# Fitting a minibinder to a helix-turn-helix protein

How does a binder cover exposed hydrophobic side chains when charged ones lie right beside them? Burying the first kind is usually favorable, while taking water from the second has a cost. Our target, a helix-turn-helix domain-containing protein from Micrococcaceae, poses this problem across a helix, a neighboring strand and nearby loops.

Target sequence: MTSDIAEKRVRAGLSQKRLAELSHVSQPNLSAYESGKRIPRPETLDRIMKVLRRRPSEVLAEHRRETLEIAHRYKAHNVRVFGSLARGEDTPGSDVDLLVDLEQGATLFDLSGFRLDMIDLLGVEVDIVPSGSESPIMERILSEAVPL

Starting minibinder, 94 residues: SRLELRRRAQRILLDILRHLRDKYGITVEEAKELFRAYRRFHPAKFRRFMELFAALARGDESGREELFAGLDEMVYDLAQEEGGPPFARRALRQ

Backbone model:
Amino acid sequence: MTSDIAEKRVRAGLSQKRLAELSHVSQPNLSAYESGKRIPRPETLDRIMKVLRRRPSEVLAEHRRETLEIAHRYKAHNVRVFGSLARGEDTPGSDVDLLVDLEQGATLFDLSGFRLDMIDLLGVEVDIVPSGSESPIMERILSEAVPL
Amino acid sequence: SRLELRRRAQRILLDILRHLRDKYGITVEEAKELFRAYRRFHPAKFRRFMELFAALARGDESGREELFAGLDEMVYDLAQEEGGPPFARRALRQ
């Protein structure tokens, strides 16, 4: 049975040798894991998968329509990205930082529900900042934010 | 600071909503009604729950287990309430 490791590695454009180097796993062991001859320990699998996770910016782009639908469900619009994603500096496992405008009547429940559904959709931590919030870094957020 | 308080409160509420969804199938809109109903039918227990929530929001993690036990109690209590929200009974059948 082909393991998820081999499929994810090829999709990421990595050789077995390079993945082994980055994950601190010997290449013979990685080969055995990919072929199903050995099962990695949980901590070893975590190291391998940490390298193989796609960049959150790529995942977000694939789910743009769903993101906008979730935002609308929770009374949010004008979805923008800031932080590492906006700067093109995101890596696998990076948090996703979203700036949104909240409609009249939106509450903390809407913000938290939106965040929860986005974490489920993207598989990484998501922070959602309302544009009207009082934040000492709001000027920086506004200056770097880019439309979804 | 006020920003950090809001961030913690948002995270705690997120964890609450995740717990309610995962354990009971309770949606975000149902969770809003759950809290309104608990405040109405069991105001002293709701007040205690909010005290624990506020303490976590200030960074005092010592009451986290009690908060989530209180959340489970909230679902159970409202399922027993004849005038309570119908989804509370549904939630316990699963």

Every structure and outcome here is a computer prediction, and binding has not been measured. Each step mutates the binder and compares it with the reference, the best design so far.

## 1. K32R

Binder K32 lies against target F109 and forms a salt bridge with D110, near the like charge of K75. What happens when K32R changes the shape of the positive group?

The modelled interface is essentially unchanged, and the starting design remains the reference. Arginine keeps the contacts with target F109 and D110, so either cation appears to serve.

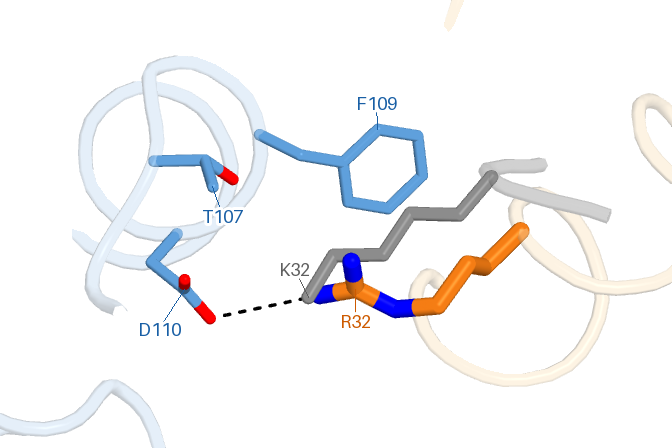
K32R beside target T107, F109 and D110, with the old side chain gray, the new one orange and the target's residues blue. Each close-up shows one of several predicted models, with close polar atoms joined by dashes; the discussion ignores those that don't recur across predictions.

## 2. R7L

R7, on the binder's first helix, has no steady partner on the target. Does a hydrophobic replacement, R7L, matter?

The modelled interface improves greatly, and this becomes the reference. Leucine packs against target V129, binder L3 reaches target I137, and binder Q10 gains a hydrogen bond to the backbone of target I128. A nonpolar side chain probably lets this end of the helix settle against the strand.

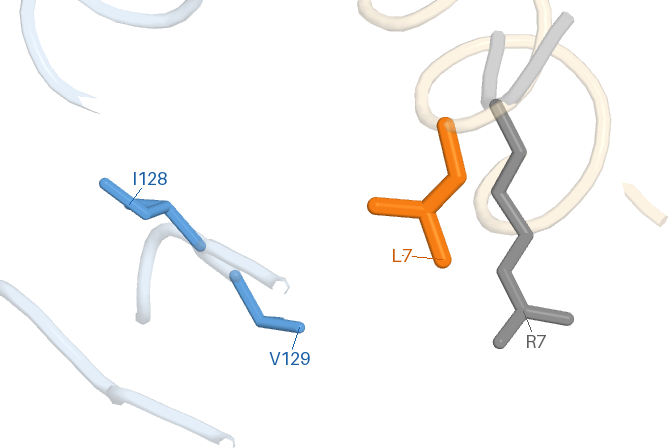
R7L with target I128 and V129.

## 3. A9G

Binder A9 only grazes target L108. What follows when A9G removes its methyl group?

The modelled interface deteriorates, so alanine stays. Glycine makes the same marginal contact, which leaves the result unexplained by contacts. Its flexible backbone may make the helix less stable.

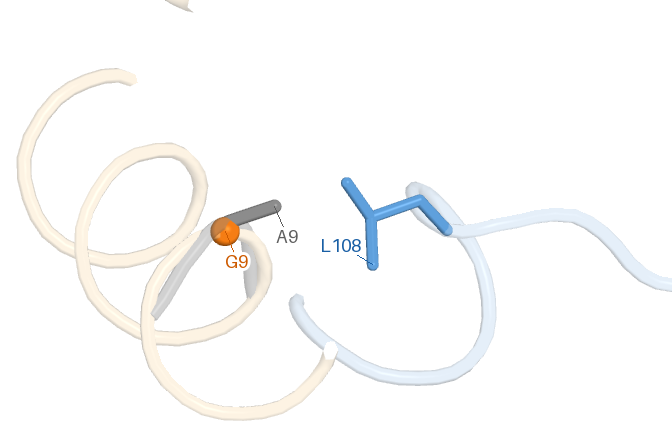
A9G with target L108.

## 4. Q10R

Binder Q10 sits against target L108, L111 and S112, with hydrogen bonds to S112, R115 and the backbone of I128. How does Q10R, a longer, charged hydrogen-bond donor, fare here?

The modelled interface deteriorates sharply, and the reference keeps glutamine. The prediction cannot place this variant reliably, so its contacts are unknown. Arginine may be too long for the space, and target R115 could repel it.

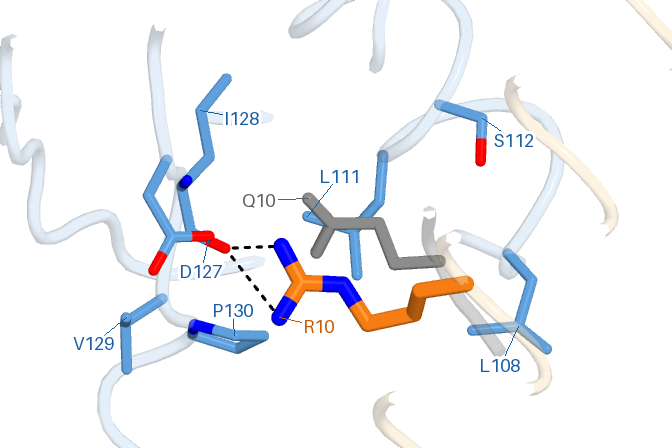
Q10R among target L108, L111, S112 and D127 through P130.

## 5. L3F and L14F

Binder L3 touches target I137, and binder L14 rests on target R115 and L116. What do two aromatic rings, L3F and L14F, bring?

With this pair the modelled interface deteriorates, and neither is kept. F3 spreads over target V129, S135, I137 and M138, while F14 adds target S112 and I119. Binder R18 gains a salt bridge with target E125, but binder Q10 loses its hydrogen bonds to target S112 and R115. The added bulk may shift the helix, though we cannot say which ring is responsible.

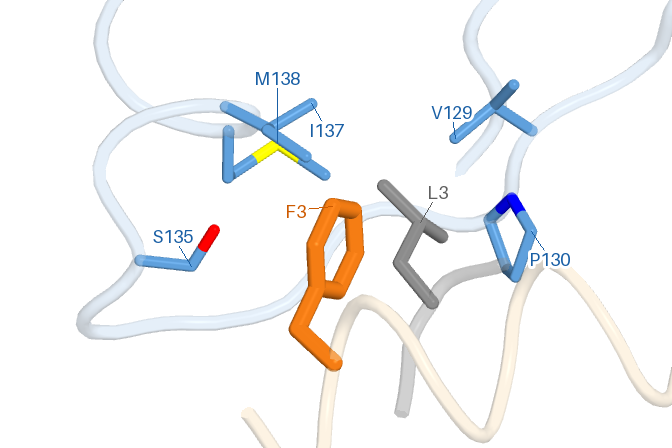
L3F with target V129, P130, S135, I137 and M138.

## 6. R6L and L13M

Binder R6 brushes target L108 and P130, while binder L13 covers target L108, F109 and S112. Where do R6L and L13M together take us?

The modelled interface improves, and both mutations enter the reference. L6 now rests on target P130, M13 keeps its predecessor's partners, and binder V28 gains contact with target Y74 and F109. Leucine may suit the nonpolar proline ring, and flexible methionine may fit more easily, but their contributions are not separated.

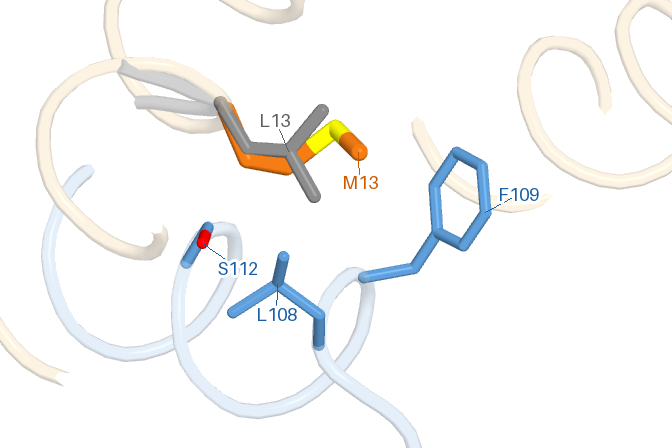
L13M with target L108, F109 and S112.

## 7. L14H

Binder L14 meets both charged R115 and nonpolar L116 on the target. What if L14H offers them a polar ring?

The modelled interface holds level, so the reference stands. Histidine hydrogen-bonds to target R115 and still touches L116. Binder R11 switches its salt bridge from target E125 to D127, and binder Q10 loses its hydrogen bond to target R115. Gains and losses plausibly cancel.

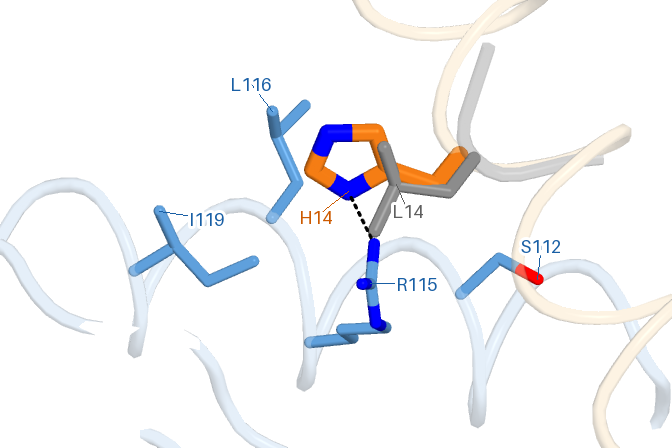
L14H with target S112, R115, L116 and I119.

## 8. F35W

F35, on the binder's second helix, leans on target F109. Does the larger ring of F35W change anything?

The modelled interface stays much the same, and phenylalanine is retained. Tryptophan meets the same target residue, suggesting room for a larger aromatic but little reward for it.

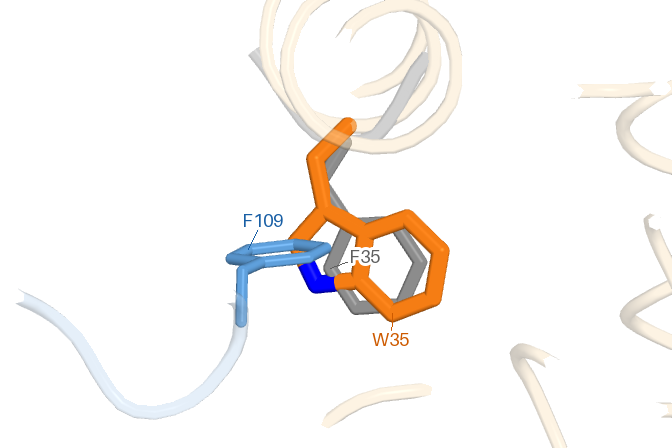
F35W with target F109.

## 9. A31W and F35W

Binder A31 and F35, a helical turn apart, both contact target F109. What happens with tryptophan at both, through A31W and F35W?

Now the modelled interface deteriorates, and the pair is dropped. Both rings touch target F109, but binder L17 loses that contact and binder R18 leaves target L116. Since F35W alone is neutral, the likely cause is crowding from A31W, by itself or with its enlarged neighbor.

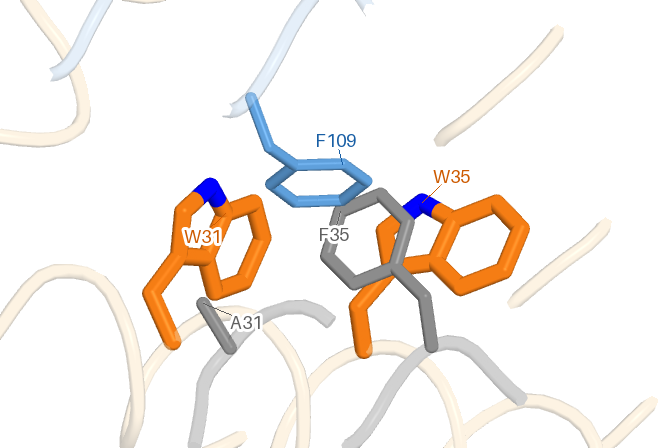
A31W and F35W with target F109.

## 10. M13V and A31L

Binder M13 spans target L108, F109 and S112, and shares F109 with binder A31. How does shrinking one while enlarging the other, with M13V and A31L, work out?

The modelled interface deteriorates, leaving the reference in place. Both positions keep their partners, yet binder L17 loses target F109 and binder F53 loses target L108. Valine's weaker helix preference or leucine's bulk could be at fault, and this step cannot distinguish them.

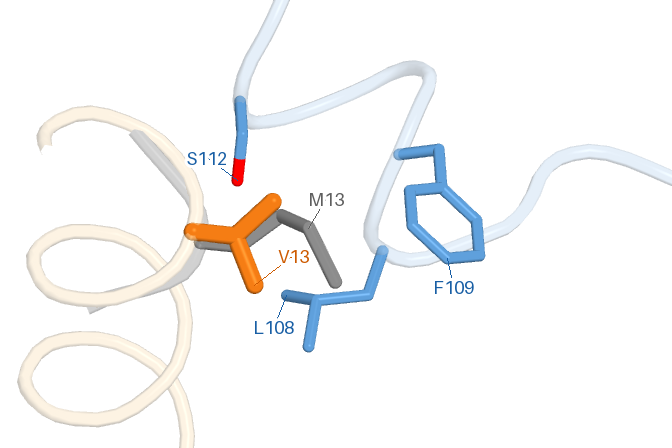
M13V with target L108, F109 and S112.

## 11. S1G

S1, at the binder's tip, makes only glancing contact with target S135 and P136. Is there any effect when S1G removes its side chain?

There is no clear change in the modelled interface, and serine stays. Glycine has no steady target contact, so this terminus probably contributes little.

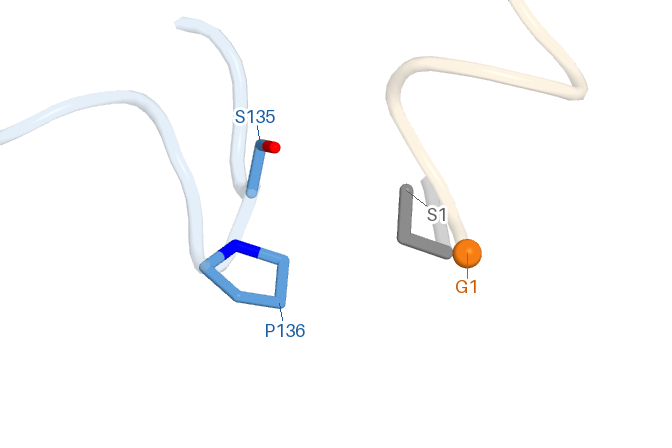
S1G with target S135 and P136.

## 12. A31F

Binder A31 presents just a methyl group to target F109. What does A31F, on its own, do by offering ring against ring?

It makes the modelled interface deteriorate, so alanine remains. The new ring contacts target F109, and binder L17 again loses it. That loss accompanies tryptophan, leucine and phenylalanine at position 31, suggesting that a small residue leaves room for its neighbors to pack.

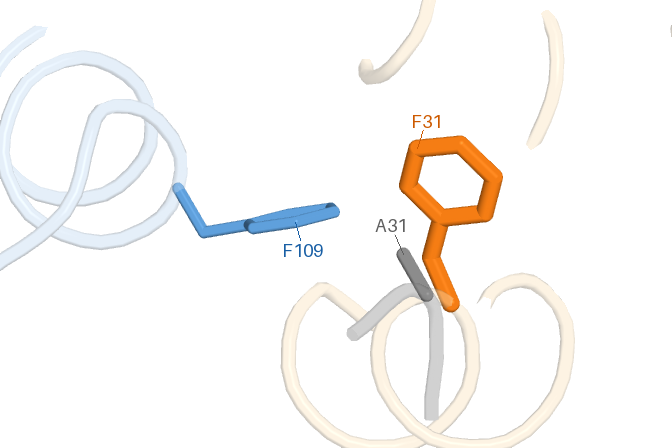
A31F with target F109.

## 13. V28M

Binder V28 nestles against target Y74 and F109. What comes of extending its reach with V28M?

The modelled interface deteriorates severely, and valine is kept. Methionine holds both partners and adds target G113, but binder Q10 no longer packs against target S112, nor binder R18 against target L116. The longer side chain may act as a wedge that disturbs the first helix.

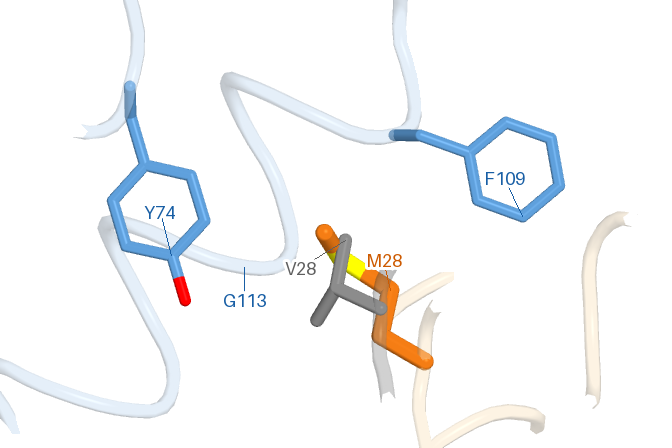
V28M with target Y74, F109 and G113.

## 14. L14T

Binder L14 still lies on target R115 and L116. How does the small, hydroxyl-bearing side chain of L14T compare?

The modelled interface improves, giving a new reference. Threonine hydrogen-bonds to target R115 and maintains contact with L116. Binder R11 packs against target R115 and trades E125 for D127, while binder Q10 gains packing on target I128 but loses its hydrogen bond to R115. Histidine makes a similar exchange without benefit, so threonine's compactness may be the difference.

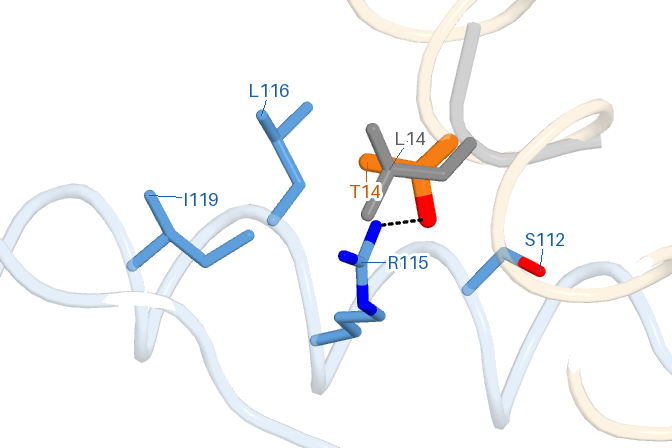
L14T with target S112, R115, L116 and I119.

## 15. R2A and I16V

Binder R2 forms a salt bridge with target E134, whereas binder I16 has no lasting target contact. What results from trimming both, with R2A and I16V?

The modelled interface is about the same, and neither mutation is carried forward. A2 scarcely reaches target E134, and V16 stays out of contact. The salt bridge seems dispensable, perhaps because water screens it at the edge of the site.

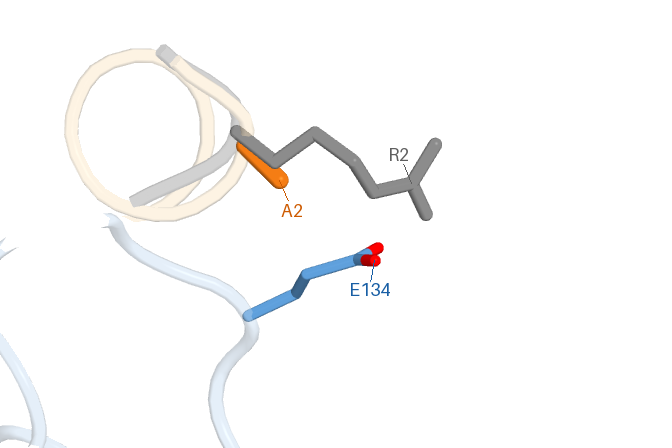
R2A with target E134.

## 16. A9R

Binder A9 remains at the fringe of target L108. What does the long, charged side chain of A9R do there?

The modelled interface neither improves nor deteriorates appreciably, so the reference is unchanged. Arginine does pack against target L108. Alanine and arginine both favor helices and glycine does not, so supporting the helix may matter more here than contact.

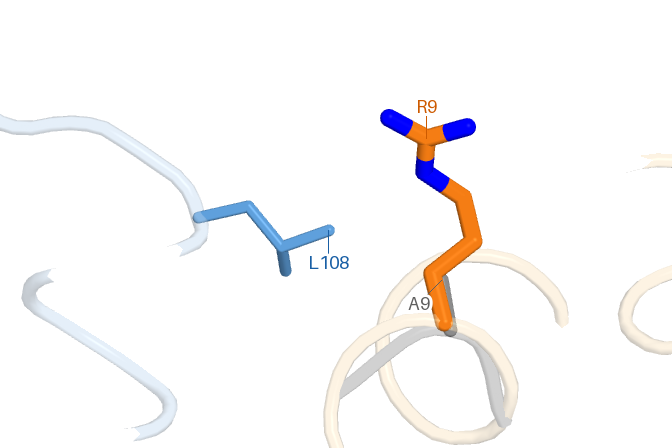
A9R with target L108.

## What does this target want from a binder?

The best design in the series carries R6L, R7L, L13M and L14T. Its interface is predicted with confidence and ranks far above that of the start.

Final sequence: SRLELLLRAQRIMTDILRHLRDKYGITVEEAKELFRAYRRFHPAKFRRFMELFAALARGDESGREELFAGLDEMVYDLAQEEGGPPFARRALRQ

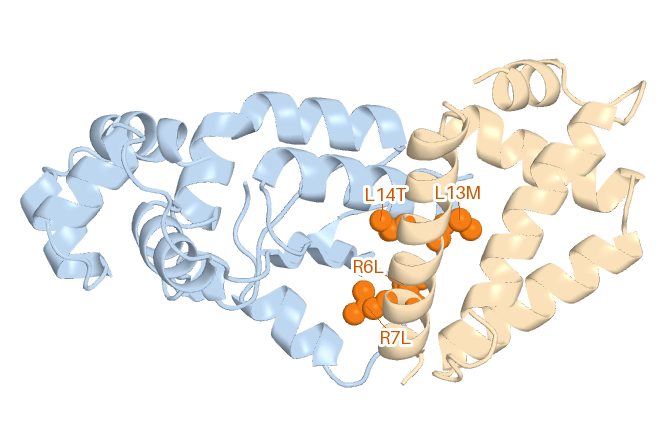
The final complex, with the target pale blue, the binder pale orange and side chains that differ from the start as orange spheres.

The predictions favor a nonpolar face early in the binder's first helix, with leucines at 3, 6 and 7 along the target's D127 to I137 stretch. The evidence is clearest for position 7. Further along, they favor glutamine at 10 to meet the backbone of target I128, methionine at 13 (tested only alongside R6L) over target L108 and F109, and compact, polar threonine at 14 beside target R115. Binder L17, R18 and R21 extend this face but are never varied.

Around target F109, the predictions favor a binder with valine at 28, alanine at 31, either lysine or arginine at 32, and an aromatic ring at 35. They disfavor glycine at 9, arginine at 10, paired phenylalanines at 3 and 14, and extra bulk at 28 or 31, where a larger side chain appears to cost other residues their packing.